# Side-chain substitutions in a minibinder for a LUD domain protein

The target is a LUD domain-containing protein from unclassified Flavobacteriales.

Target sequence: MSFIDRLKIVAGITKNDSTNAYEANNLEVSKDDPVDVIFAKKLIQNNGIFFYCDKKENLIKTMQALNKKLKINTIYCTEQRLQNLLEKSDIEYNSENYTSCDAIISSCEYLIAHHGKIMLSSKQLGSNAIKNLPKEHIVVAYTSQIVKNLNDAMSGINTRYIDNLPSTITTIASSREHNNNNILEGNIKNISVLLIEDFQDQKLI

Starting binder sequence: NPIIKTYELDVPMPSEEYAQEVIRRVQAIADDPSLSPAQKARRILDVFQEAIARDEAEEEALGKPIFMGHNRLRVRLN

Co-folded model of the target and the binder:
Amino acid sequence: MSFIDRLKIVAGITKNDSTNAYEANNLEVSKDDPVDVIFAKKLIQNNGIFFYCDKKENLIKTMQALNKKLKINTIYCTEQRLQNLLEKSDIEYNSENYTSCDAIISSCEYLIAHHGKIMLSSKQLGSNAIKNLPKEHIVVAYTSQIVKNLNDAMSGINTRYIDNLPSTITTIASSREHNNNNILEGNIKNISVLLIEDFQDQKLI
Amino acid sequence: NPIIKTYELDVPMPSEEYAQEVIRRVQAIADDPSLSPAQKARRILDVFQEAIARDEAEEEALGKPIFMGHNRLRVRLN
Repeated sequence: MSFIDRLKIVAGITKNDSTNAYEANNLEVSKDDPVDVIFAKKLIQNNGIFFYCDKKENLIKTMQALNKKLKINTIYCTEQRLQNLLEKSDIEYNSENYTSCDAIISSCEYLIAHHGKIMLSSKQLGSNAIKNLPKEHIVVAYTSQIVKNLNDAMSGINTRYIDNLPSTITTIASSREHNNNNILEGNIKNISVLLIEDFQDQKLI
Repeated sequence: NPIIKTYELDVPMPSEEYAQEVIRRVQAIADDPSLSPAQKARRILDVFQEAIARDEAEEEALGKPIFMGHNRLRVRLN
């Protein structure tokens, strides 16, 4: 059963035809919810936006729909594979100067279901401080990058980077939860997630 | 290999006493001359992960967090 099929069953999630973004009828998290459903519910609860691409052939159209929805002129992008996607999508990007950009696009380390957070490292941010980057942040991720909680994300970092830990590890979120100071203001972003299904195809990212 | 490491995680601190203990442990690792920069980074992340795991276990057991203190820890590795 695919990720989107689980969301339809559990949350009543439907695609808005005018925006290509997904909306949900039931955002209450259940203890029995799969981890990926929990992430989607938490992201939407936190006013994040989420786009889904189930086939490689639709990736360019999905990226163009996202860009049109967000009304972005120039995107800050330092990752070559994402630059290739933007070029094929006819979207202008800047690889050196974020101060002239309307948004940043990046990959991530993990999508964290608990609290609807996204873990980024210096692999995405380079030497930039997250607080200085554009508030509009587009994250391109595979559904396989969704983990239950921050502890599992930390374990994943330790496993993947045995002798080469990233120099920076941070998290971003779309809003504060009930506790007003549970995340730094500079780490609150307008997050849009483009989720890609990874079924036996070569990774695009 | 002198690499400056910056870790800006939402590390939950269930009490002020626990936060002070984490700071003491991190400082002791950072100041240990027998550790390489890579060893310091690994051990400091282990301390953070222990704090995170404790908070997540308490949240699961009680159904809500007891205390949500969020601190950004910035660690320079020599």

All structures and outcomes below are computed predictions, not laboratory measurements.

## Step 1. Lys5 to Val and Leu45 to Phe

With Lys5 to Val and Leu45 to Phe, the binder is predicted to bind better than the starting design. On its second helix, Leu45 rests against target Met154, Leu165 and Ile169; phenylalanine also reaches Ile157 and Asn158. On its first strand, Val5 gives up lysine's hydrogen bond to the target Leu165 backbone. Fuller coverage of a largely hydrophobic patch may explain the gain, though neither substitution is tested alone. Both enter the baseline, the best design so far.

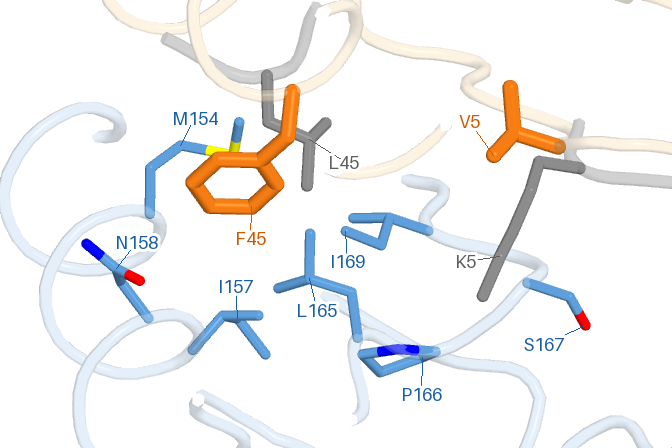
Leu45 to Phe and Lys5 to Val, with old side chains gray, new ones orange, and target residues including Met154, Leu165 and Ile169 blue. These views use one predicted model apiece and draw its polar contacts as dashes; the discussion ignores those that don't recur across predictions.

## Step 2. Phe45 to Val and Gln49 to Arg

Phe45 to Val with Gln49 to Arg is expected to reduce affinity greatly. In the baseline, Phe45 covers the hydrophobic patch while Gln49, a helical turn away, hydrogen-bonds to target Asn151 and Ser155. The variant cannot be placed reliably on the target, so its contacts are unknown.

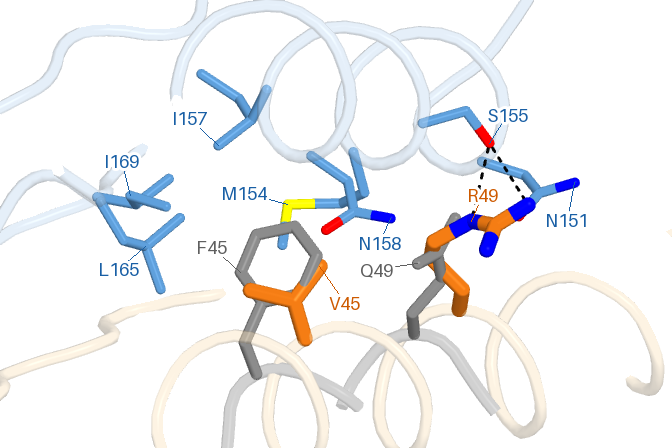
Phe45 to Val and Gln49 to Arg, with target Asn151, Met154 and Ser155.

## Step 3. Ala38 to Glu and Asn71 to Phe

The variant combining Ala38 to Glu and Asn71 to Phe far outperforms the baseline in silico. Helix position 38 makes no lasting target contact before or after, and Phe71, on the second strand, only grazes target Leu184. Binder Asp10 trades its salt bridge with target Lys117 for a backbone hydrogen bond and settles against target Asn182 and Ile183. These contacts do not readily explain so large a gain. Both substitutions are kept.

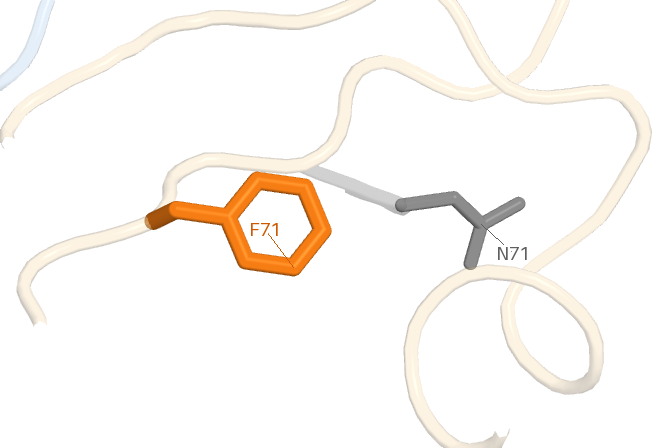
Asn71 to Phe, with the old binder overlaid on the new pose and no target residue near enough to show.

## Step 4. Glu8 to Val and Met68 to Val

Predicted binding is sharply reduced by Glu8 to Val with Met68 to Val. Glu8 pairs its backbone with target Ile169 and Thr171 and hydrogen-bonds to Thr170, whereas Val8 merely leans on target Thr168. Position 68 loses its faint contact with target Asn181 and Asn182. Lost strand pairing is a plausible cause, but either substitution could be responsible.

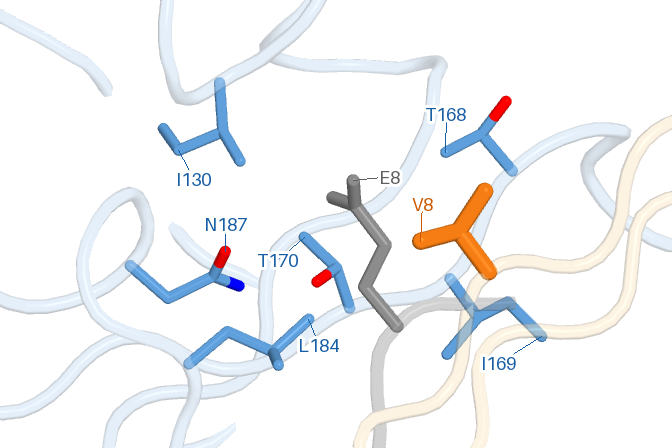
Glu8 to Val, with target Thr168, Ile169 and Thr170.

## Step 5. His70 to Arg

His70 to Arg is predicted to be highly damaging. This second-strand histidine bonds to the backbone of target Asn181 and lies against Ile183 and Leu184. Arginine engages Asn181 more extensively but leaves Leu184, and binder Arg72 loses its bond to target Asn187. A compact ring may fit this loop better than a long, charged chain.

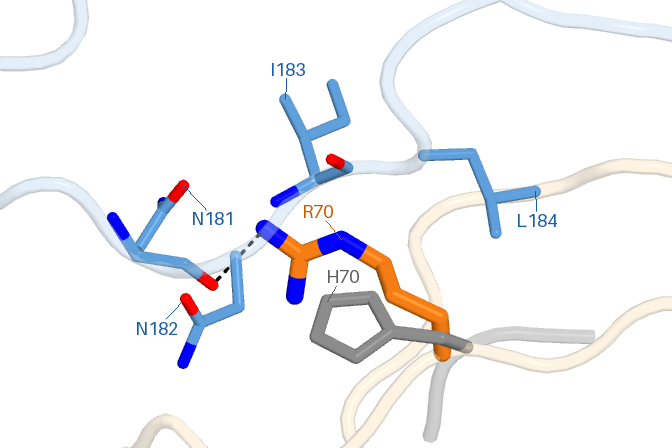
His70 to Arg, with target Asn181 through Leu184.

## Step 6. Asp10 to Trp

Changing Asp10 to Trp gives a design predicted to bind far worse. Aspartate nestles against target Asn182, Ile183 and Leu184, bonding to the Leu184 backbone. Tryptophan contacts target Lys117, Leu184 and Ile188 but lacks that bond, and binder His70 and Arg72 also lose hydrogen bonds to the loop. The bulky ring probably disturbs this polar network.

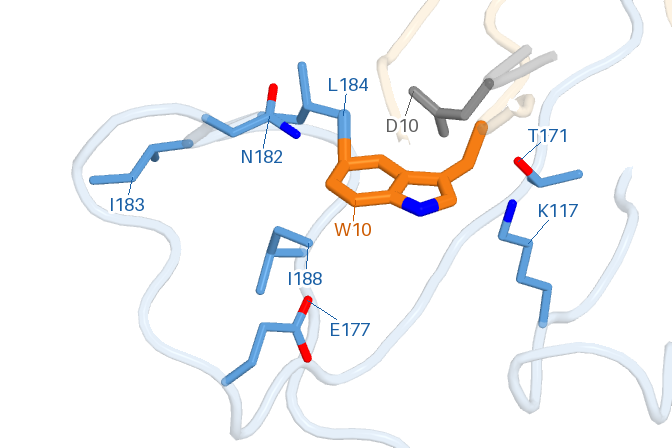
Asp10 to Trp, with target Lys117, Leu184 and Ile188.

## Step 7. Leu9 to Tyr and Phe45 to Val

The pairing of Leu9 to Tyr with Phe45 to Val underperforms badly in silico. Position 9 touches the target only lightly in either form. Val45 retains just target Leu165 from the patch that phenylalanine covers, and binder Glu8 loses its pairing with target Thr171. Valine seems too short for the patch, although the tyrosine may contribute.

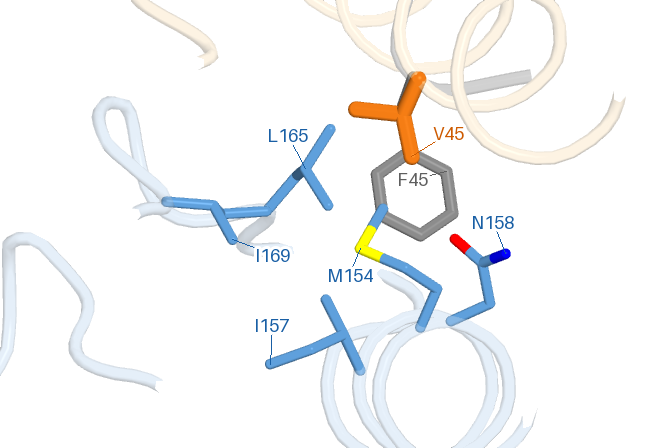
Phe45 to Val, with target Met154, Leu165 and Ile169.

## Step 8. His70 to Phe and Phe71 to Asp

Together, His70 to Phe and Phe71 to Asp are expected to reduce affinity severely. Phe70 holds none of histidine's loop contacts, and its ring cannot hydrogen-bond to target Asn181. Asp71 brushes target Asn182 and Ile183 instead of Leu184. Position 70 may need polarity as well as a ring, but the new charge next door clouds the comparison.

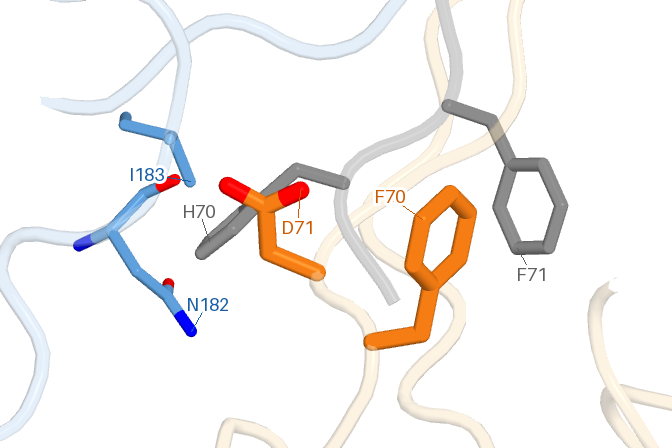
His70 to Phe and Phe71 to Asp near target Asn182 and Ile183, with the old binder overlaid on the new pose.

## Step 9. Val5 to Ser and Phe45 to Thr

After Val5 to Ser and Phe45 to Thr, predicted binding is much reduced. Ser5 loses a slight contact with target Ser167, and the small, polar Thr45 only skims the hydrophobic patch. The binder shifts, with Glu8 now pairing with target Ser167 and Asp10 with target Ile169. A large residue at 45 may help hold the strands in register.

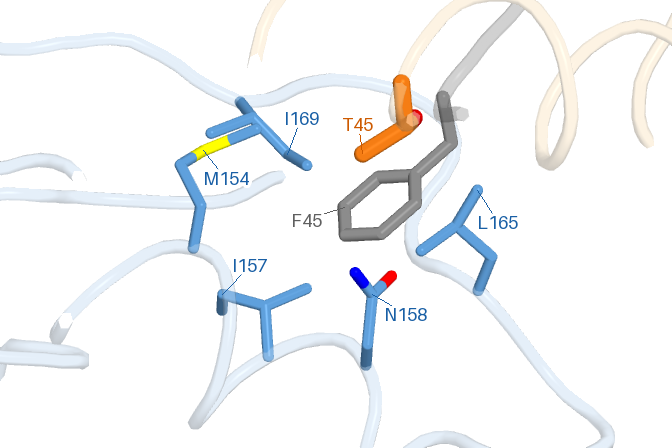
Phe45 to Thr, with target Met154, Asn158 and Leu165.

## Step 10. Tyr7 to Phe and Asp10 to Ser

Tyr7 to Phe with Asp10 to Ser is predicted to be very damaging. Either ring at position 7 rests on target Ile169. Ser10 bonds to the target Asn182 backbone but gives up aspartate's broader loop contacts. As in step 6, binder His70 and Arg72 lose hydrogen bonds, making position 10 the likelier cause.

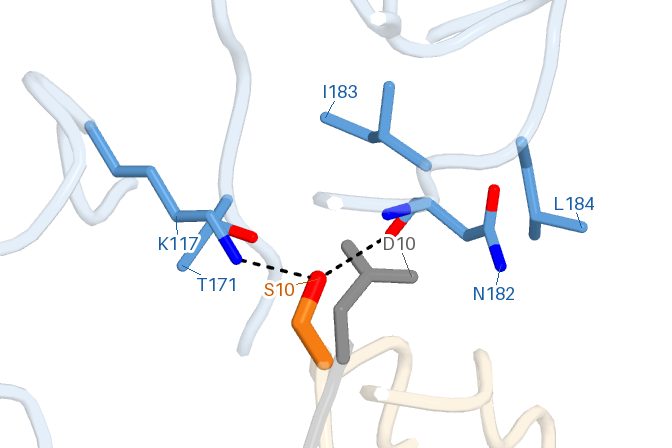
Asp10 to Ser, with target Asn182, Ile183 and Leu184.

## Step 11. Ala53 to Thr

With Ala53 to Thr, the design is predicted to bind much worse. A glancing contact between the second helix and target Asn151 becomes a hydrogen bond. However, binder Asp10 reverts to a salt bridge with target Lys117 and loses its bond to target Leu184. The larger, branched side chain may alter how the whole binder sits.

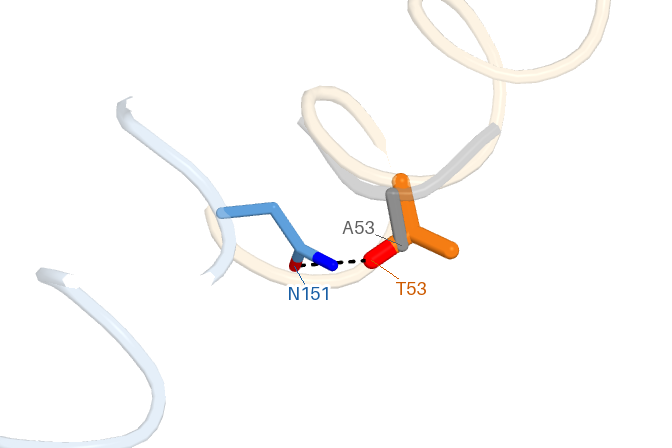
Ala53 to Thr, with target Asn151.

## Step 12. Thr6 to Ile and Tyr7 to Leu

The variant carrying Thr6 to Ile and Tyr7 to Leu strongly underperforms in silico. Ile6 preserves backbone pairing with target Ser167 and Ile169 but loses contact with Thr168, while Leu7 still meets Ile169. Farther along, binder Glu8 and Asp10 lose backbone bonds to target Thr171 and Lys117, respectively, suggesting a poorly seated strand.

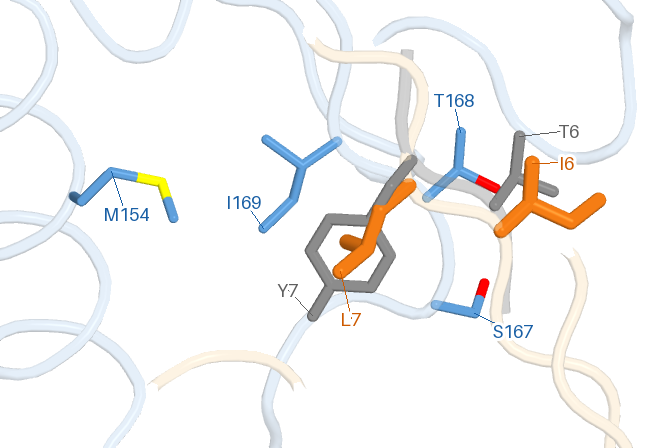
Thr6 to Ile and Tyr7 to Leu, with target Ser167, Thr168 and Ile169.

## Step 13. Asp55 to Gly

Asp55 to Gly is expected to enhance affinity. Neither residue, on the second helix, keeps contact with the target. Binder Glu8 nevertheless gains packing against target Ile130 and a backbone bond to target Asn187, and binder Leu9 meets target Thr170. The effect appears indirect, and its cause is unclear. Gly55 joins the baseline.

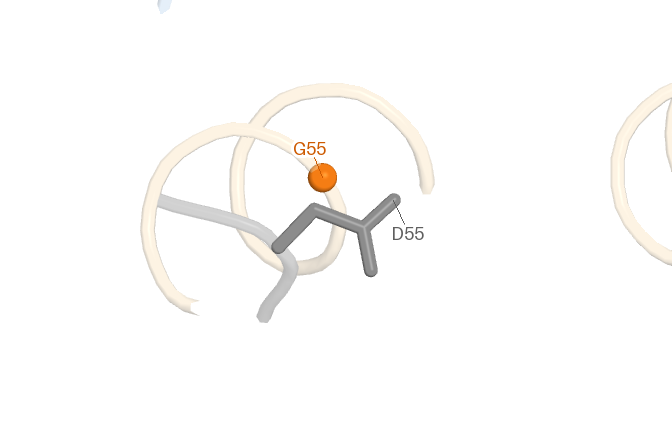
Asp55 to Gly, with no target residue near enough to show.

## Step 14. Ile4 to Ala and Glu8 to Tyr

Ile4 to Ala with Glu8 to Tyr leaves predicted binding essentially unchanged. Position 4 grazes target Ser167 either way. Tyr8 loses glutamate's contacts with target Ile130 and Asn187 but, unlike Val8, stays paired with Ile169 and Thr171. That backbone pairing may be what matters most here. The baseline stands.

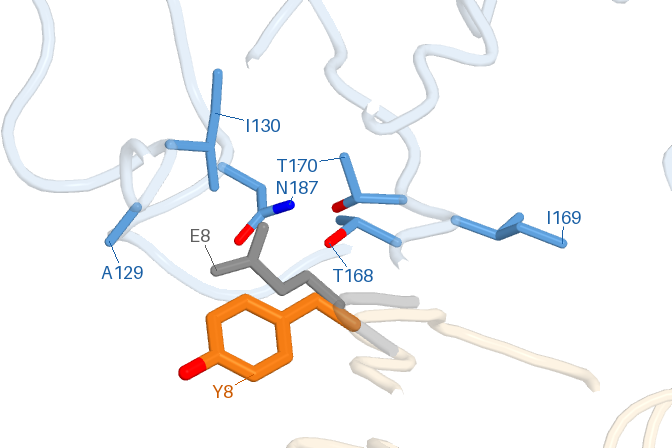
Glu8 to Tyr, with target Ile130, Ile169 and Thr170.

## Step 15. Arg42 to Leu

Arg42 to Leu is predicted to be tolerated, without gain. Leucine preserves this helix position's contact with target Leu165 but cannot hydrogen-bond to Asn158 or the Ile162 backbone. Those bonds appear dispensable, though the baseline retains arginine.

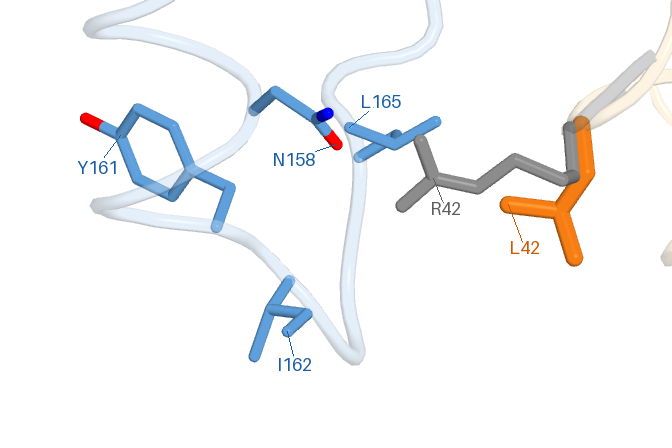
Arg42 to Leu, with target Asn158, Ile162 and Leu165.

## Step 16. Glu8 to Ser

Glu8 to Ser roughly matches the baseline in silico and is not adopted. Serine no longer reaches target Ile130, but it maintains strand pairing, touches target Thr170 and bonds to target Asn187. Glutamate's length and charge both seem optional.

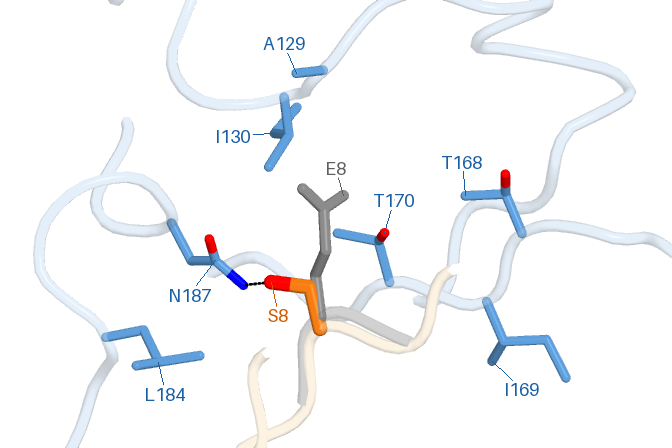
Glu8 to Ser, with target Ile130, Thr170 and Asn187.

## Step 17. Phe71 to Tyr

With Phe71 to Tyr, the design is predicted to bind about equally well. Both rings make only marginal contact with target Leu184, and the added hydroxyl finds no target partner. Phe71 stays.

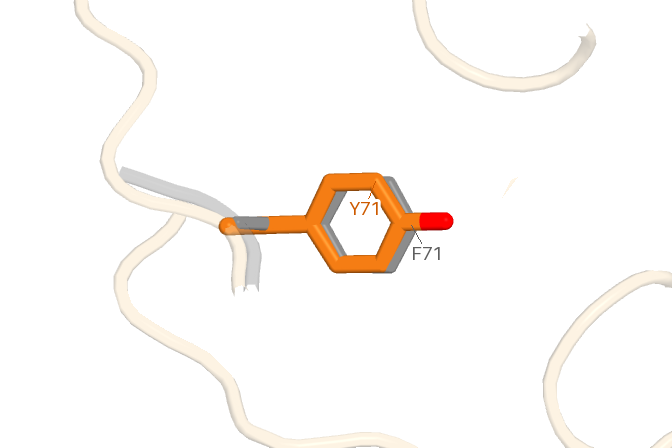
Phe71 to Tyr, with no target residue close enough to appear.

## Step 18. Tyr7 to Arg and Arg72 to Lys

Tyr7 to Arg with Arg72 to Lys is predicted to be about neutral. Arg7 still lies against target Ile169 and adds a bond to the Ser167 backbone. Lys72 keeps contact with target Leu184, loses the bond to Asn187 and puts its positive charge near target Lys131. The effects may be small or may cancel, and neither substitution is kept.

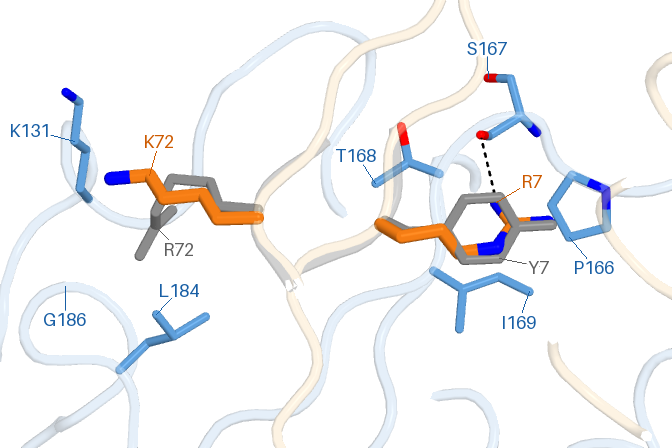
Tyr7 to Arg and Arg72 to Lys, with target Lys131, Ser167, Ile169 and Leu184.

## The final design and what the target favors

The best design is that of step 13, carrying Lys5 to Val, Ala38 to Glu, Leu45 to Phe, Asp55 to Gly and Asn71 to Phe. It is predicted to bind far better than the starting design, with a confidently modelled interface.

Final binder sequence: NPIIVTYELDVPMPSEEYAQEVIRRVQAIADDPSLSPEQKARRIFDVFQEAIARGEAEEEALGKPIFMGHFRLRVRLN

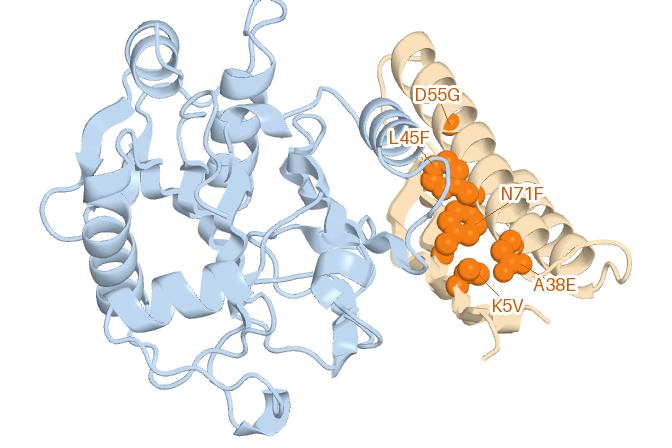
The final complex, with the target pale blue, the binder pale orange and side chains that differ from the start as orange spheres.

The predictions favor a binder strand, at positions 6 to 8, that pairs with target Ser167 through Thr171. Glutamate, serine and tyrosine all serve at position 8, where each preserves that pairing. On the helix, they favor a large hydrophobic residue such as Phe45 over target Met154, Ile157, Leu165 and Ile169. Every variant with valine or threonine there fares poorly, though each carries a second substitution. Binder Gln49, Ile52 and Glu56 extend this face across target Asn149 to Ser155.

Against the target loop from Asn181 to Leu184, the predictions favor the compact, polar Asp10 and His70, supported by Arg72. They argue against tryptophan at 10, arginine at 70 and threonine in place of the small Ala53, each of which makes new contacts at the expense of existing ones. There is more freedom at binder position 42, which accepts leucine, and at 71, which accepts tyrosine.